User: The target is ATP synthase subunit delta from Spirochaetota.

Target sequence: MSVKLASRYAAALYQAAEEKKALKEVRHDMKKIGKLAGIRQISAYCKRTGLTIKNSEEFINQAFIPYIGNLTARTLQLLVQNGRLAVLPFLAEAYLRHEEKKSKTVRVLIEAAYKPDAGLRTLLAEKLIKRIGKKFFLEIRIIPELLGGIRISWQNRLIDLTLAERFRLFRIFLKSV

Starting minibinder: NEKKRRRRRLRFPFLIILLVKYKMPMLDSDDPEEKEKAKKKANKVLKKIVKVENDDGPDDDGDGADSADAYEEEEIEVD

All structures and binding outcomes here are computational predictions, and none has been measured.

For the first step, are K21F, D63E and E77Y together predicted to harm binding?

Model: Yes, severely, so the starting design remains the baseline. Originally, binder Lys21 only grazes target Gln62, Ala63 and Tyr67, binder Asp63 has no lasting contact, and binder Glu77 rests on target Phe137. The variant has no reliable modelled pose, and no single edit can be blamed.

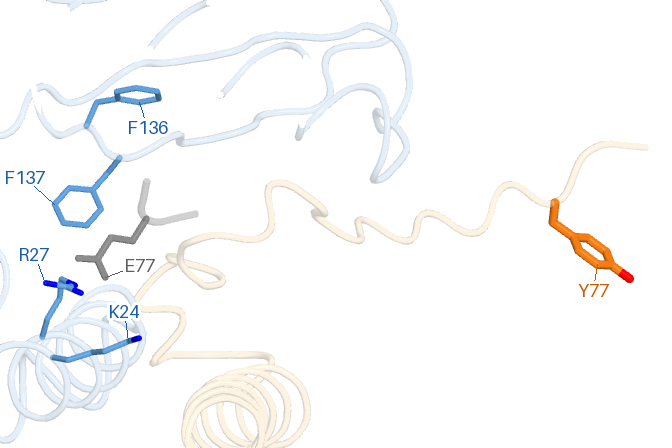
E77Y on the earlier pose, with the old side chain gray, the new one orange, and target Lys24, Arg27, Phe136 and Phe137 blue. In every panel, a dashed line is a polar contact in that particular model; the description keeps to bonds found in a majority of the models.

User: Do E72D and D79N improve the predicted affinity?

Model: No, it holds steady, and neither is kept. Binder Glu72 forms a salt bridge with target Lys115, which the shorter aspartate lacks. Binder residue 79 loses its faint touch on target Ile129 and Lys135. These loop contacts seem to contribute little.

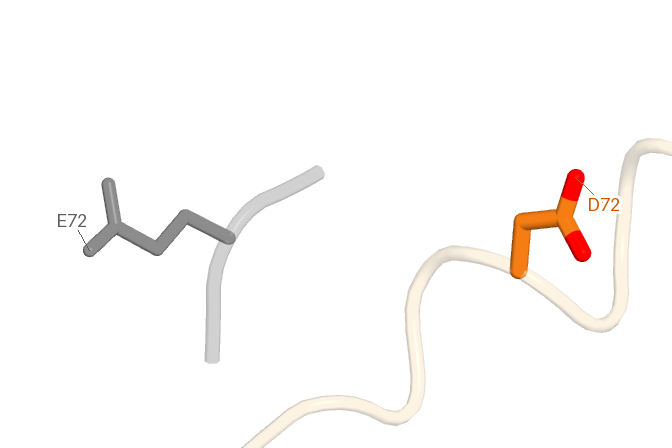
E72D, with the old binder laid onto the new pose and no target residue close enough to draw.

User: Is a variant with D28Q, Y71N and E74Q expected to bind more tightly than the baseline?

Model: No, predicted binding is weaker, and the edits are dropped. Binder Asp28 hydrogen-bonds to target His28 and pairs with the charge of Lys32. Neutral glutamine gives up both, though it still touches Lys32 and bonds to target Tyr67's backbone. Binder Asn71 loses the tyrosine's contact with target Ile142 and Ile143, while binder Gln74 loses a salt bridge to target Arg121 and a backbone bond to Ile140. Any of these losses could matter.

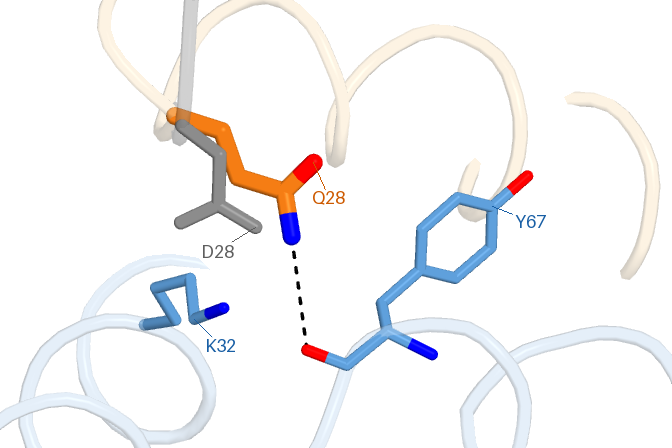
D28Q near target Lys32 and Tyr67, with the old binder laid onto the new pose.

User: Tell me whether V20M affects binding.

Model: It seems to: predicted binding weakens sharply, so valine stays. Binder Val20, on the first helix, nestles against target Ile42, Ala63 and Phe64. With methionine, no credible pose emerges. Both side chains are hydrophobic, so the likely problem is that this spot has no room for a longer one.

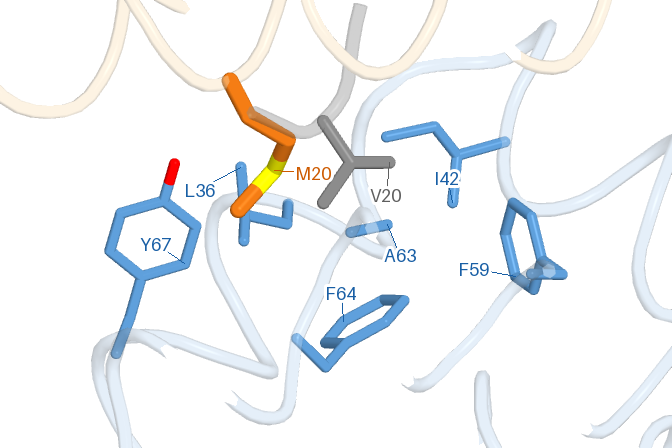
V20M among target Leu36, Ile42, Phe59, Ala63, Phe64 and Tyr67.

User: Is D79N alone deleterious?

Model: No, it is predicted to be neutral, and the baseline stands. The binder's last residue brushes target Ile129 and Lys135 as aspartate, and just Lys135 as asparagine. Binder Glu75 also loses its salt bridge to target Arg107, again suggesting that the tail's charge pairs matter little.

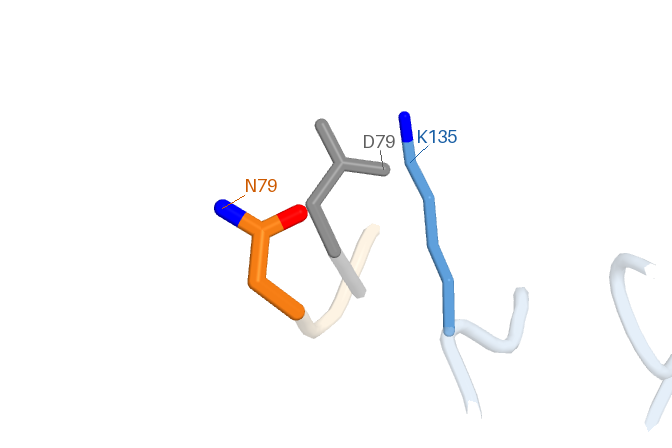
D79N beside target Lys135.

User: Does combining P25R, I76E and D79N raise the affinity?

Model: Yes, predicted affinity improves, and all three enter the baseline. Binder Arg25 leans on target Tyr67 as the proline did, binder Glu76 keeps the backbone hydrogen bond to target Leu138, and binder Asn79 settles against target Lys135. Binder Leu27 and Asp28 actually shed some contacts, so the contacts don't readily explain the gain. Replacing a proline may steady the first helix, but this step doesn't isolate that edit.

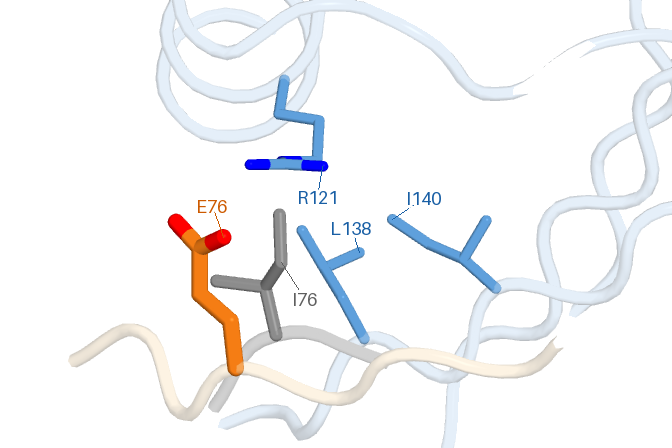
I76E near target Arg121, Leu138 and Ile140.

User: Does the L27Y variant bind more tightly than this baseline?

Model: Yes, it is predicted to, and the edit is carried forward. Binder Leu27 touches target Lys32 and Lys35, and tyrosine reaches Leu36 as well. Its broad ring probably covers more of the leucine and the lysines' hydrocarbon stems.

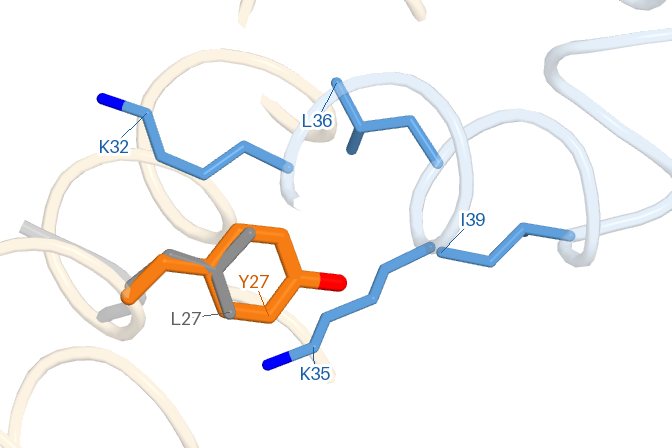
L27Y with target Lys32, Lys35, Leu36 and Ile39.

User: Do I16F, K21R and M24I together affect binding?

Model: They seem to: modelled binding weakens, and none is adopted. Binder Phe16 meets the same target residues as isoleucine, namely Gln41, Tyr45 and Phe59. Binder Arg21 trades packing against target Gln62 and Ala63 for a bond to Gln62's backbone and contact with Tyr67. Binder Ile24 keeps target Lys32, Leu36 and Tyr67 but misses Phe64, which methionine reaches. That shorter reach is a plausible cause, though the other edits may contribute.

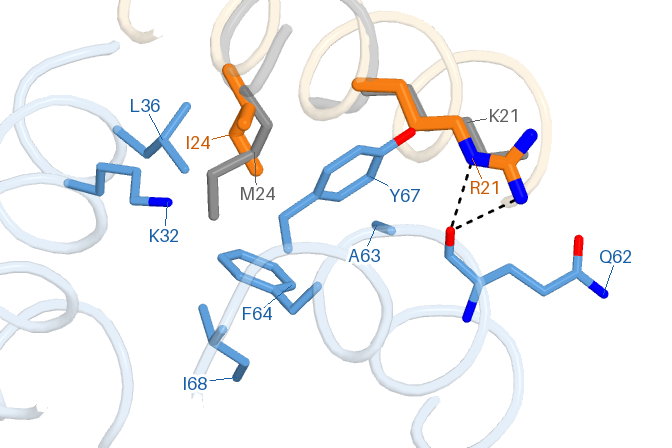
M24I and K21R near target Lys32, Leu36, Gln62, Phe64 and Tyr67.

User: Are V20Y and K23M harmful to binding?

Model: Yes, the predicted loss is large, so both are discarded. Binder Val20 is surrounded by target Leu36, Ile42, Phe59, Ala63 and Phe64, and binder Lys23 lies along target Leu36 and Ile39. The variant cannot be placed with confidence. Given the V20M result, crowding by tyrosine is the likelier culprit, although K23M is untested alone.

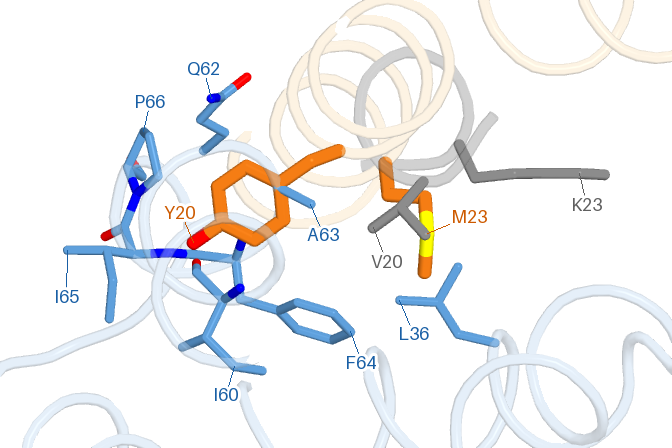
V20Y and K23M on the earlier pose, near target Leu36, Gln62, Ala63 and Phe64.

User: Does affinity improve with Y27F and E53K?

Model: No, computed affinity is steady, and the baseline is retained. Binder Phe27 covers target Lys32, Lys35 and Leu36 just as tyrosine does. On the binder's second helix, Lys53 forfeits the glutamate's salt bridge to target Arg40. Unless the edits offset each other, both the hydroxyl and that bridge appear dispensable.

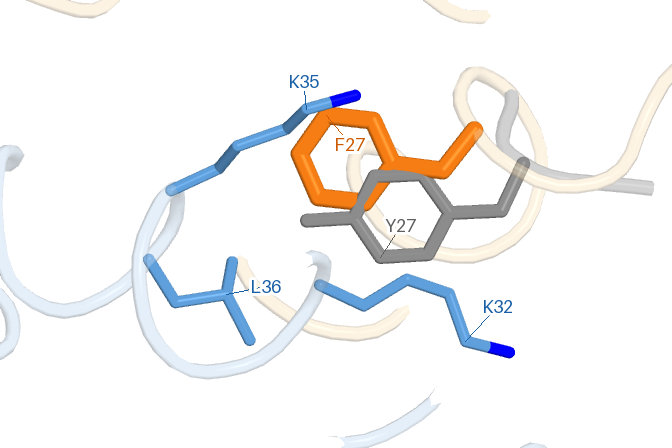
Y27F beside target Lys32, Lys35 and Leu36, with the old binder laid onto the new pose.

User: Do M24K, I49E and Y71E give a tighter binder than the baseline?

Model: No, predicted binding is far weaker, and they are set aside. Binder Met24 sits among target Lys32, Leu36, Phe64 and Tyr67, binder Ile49 touches target Gln41, and binder Tyr71 has no stable partner in this baseline. The variant yields no dependable pose. Burying a charge at position 24, beside a target lysine, would probably be costly, but the edits can't be separated.

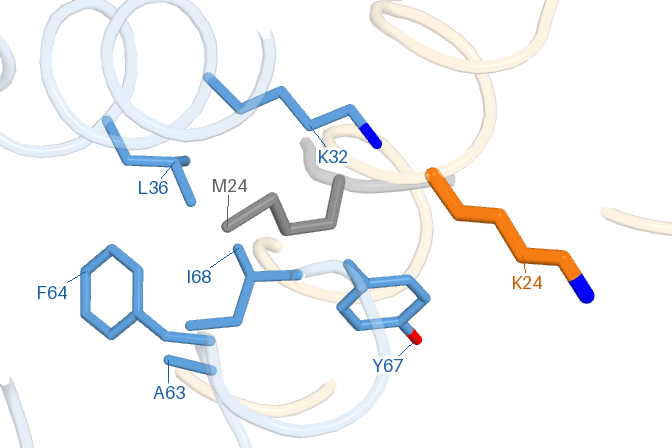
M24K among target Lys32, Leu36, Phe64 and Tyr67.

User: Tell me whether Y27F, L46Y and Y71L affect binding.

Model: They don't appear to in the predictions, so the baseline is unchanged. Binder Phe27 again preserves the tyrosine's contacts. Binder Tyr46 keeps leucine's contact with target Gln41 and adds a hydrogen bond to it, while binder residue 71 stays unengaged. The added bond may gain little because water can satisfy the same groups.

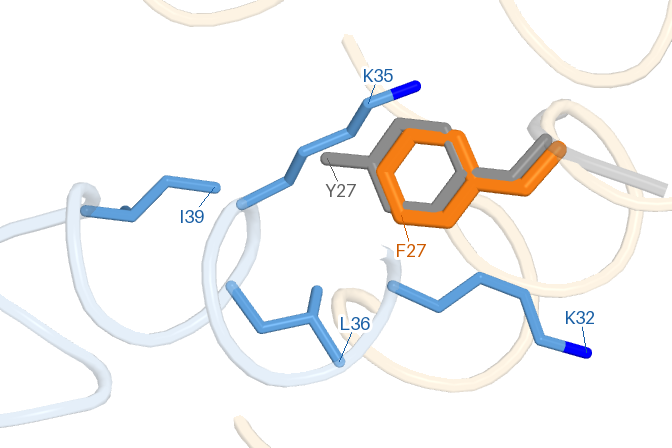
Y27F with target Lys32, Lys35, Leu36 and Ile39.

User: Is L19Q deleterious?

Model: Yes, strongly so in the model, and leucine stays. Binder residue 19 contacts target Ile42 both before and after, so the contacts alone don't explain the drop. Presumably a polar amide is a poor substitute for leucine against that oily side chain.

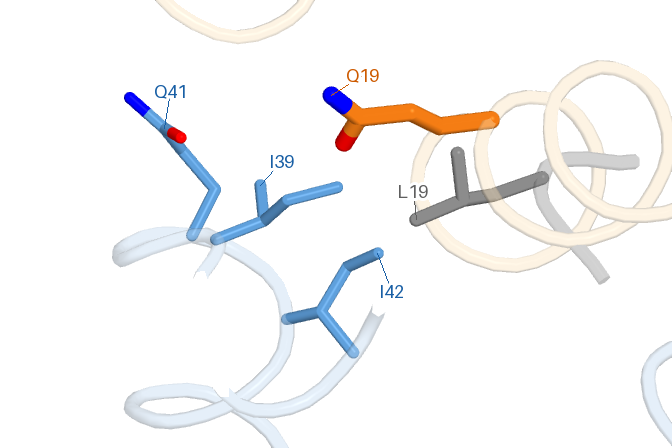
L19Q near target Ile39, Gln41 and Ile42, with the old binder laid onto the new pose.

User: Does I16M improve affinity?

Model: No, predicted affinity is about the same, and the edit isn't taken up here. Binder Met16 keeps isoleucine's contacts with target Gln41, Tyr45 and Phe59 and adds Ile42. Nearby, binder Phe12 gains target Arg48 while binder Pro13 loses target Tyr45, so the changes may roughly balance.

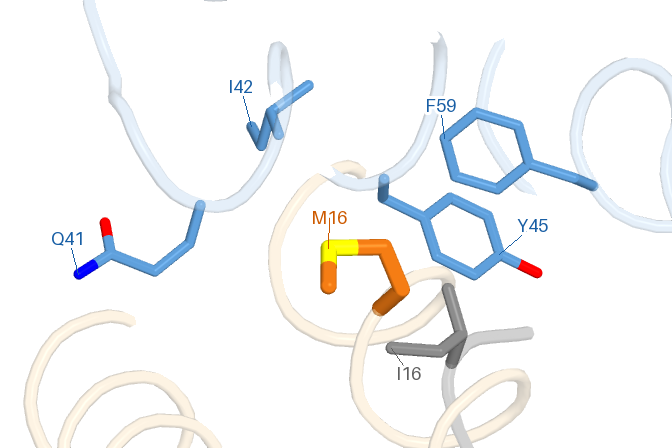
I16M among target Gln41, Ile42, Tyr45 and Phe59.

User: Does a variant with both P13L and I16M bind more tightly than the baseline?

Model: Yes, it is predicted to, and both edits are kept. Binder Pro13 touches target Tyr45, whereas leucine reaches target Asn55, Glu58 and Phe59, and binder Ile17 picks up Glu58 too. Met16 makes the same contacts as in the previous step. Since I16M alone is neutral, the gain points to P13L, at least alongside Met16. Leucine probably fills more space and suits a helix better than proline.

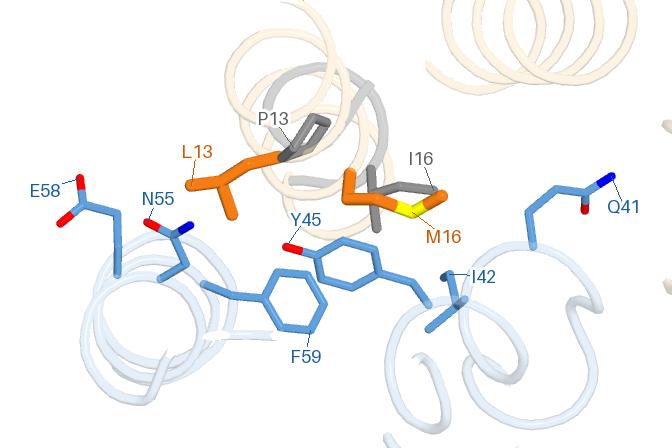
P13L and I16M with target Gln41, Ile42, Tyr45, Asn55, Glu58 and Phe59.

User: Which design is best overall?

Model: The one from that last step, carrying P13L, I16M, P25R, L27Y, I76E and D79N. It has a confidently modelled interface and is predicted to bind far better than the start.

Final sequence: NEKKRRRRRLRFLFLMILLVKYKMRMYDSDDPEEKEKAKKKANKVLKKIVKVENDDGPDDDGDGADSADAYEEEEEEVN

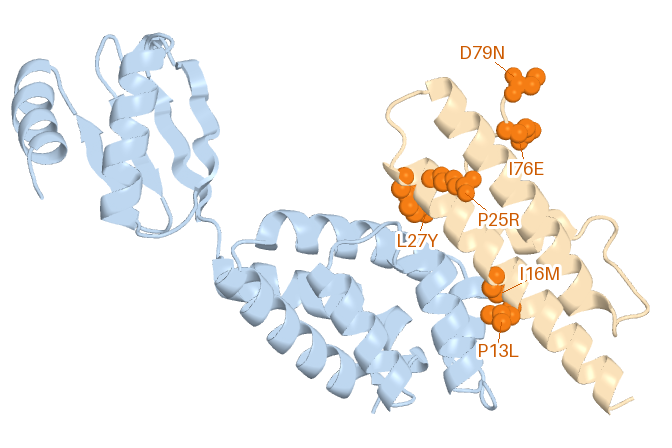
The final complex, with the target pale blue, the binder pale orange and side chains that differ from the start as orange spheres.

User: What does this target want from a binder?

Model: The predictions favor a helix whose hydrophobic face covers target Leu36, Ile42, Tyr45, Phe59, Ala63, Phe64 and Tyr67. At its center, binder position 20 needs a compact side chain like valine, and position 19 a nonpolar one like leucine. Leucine is favored at 13, either isoleucine or methionine serves at 16, and methionine at 24 reaches target Phe64. An aromatic ring suits position 27, over target Lys32, Lys35 and Leu36.

Binder Phe12, Ile17, Lys23, Arg25 and Asp28 complete that face, the aspartate pairing with target Lys32, though none is tested alone. The second helix appears more tolerant at 46 and 53, and the acidic tail's contacts come and go, with most of its original ones absent from the final model.

The predictions argue against extra bulk at 20 and a polar residue at 19, and, less certainly, against a shorter or charged side chain at 24.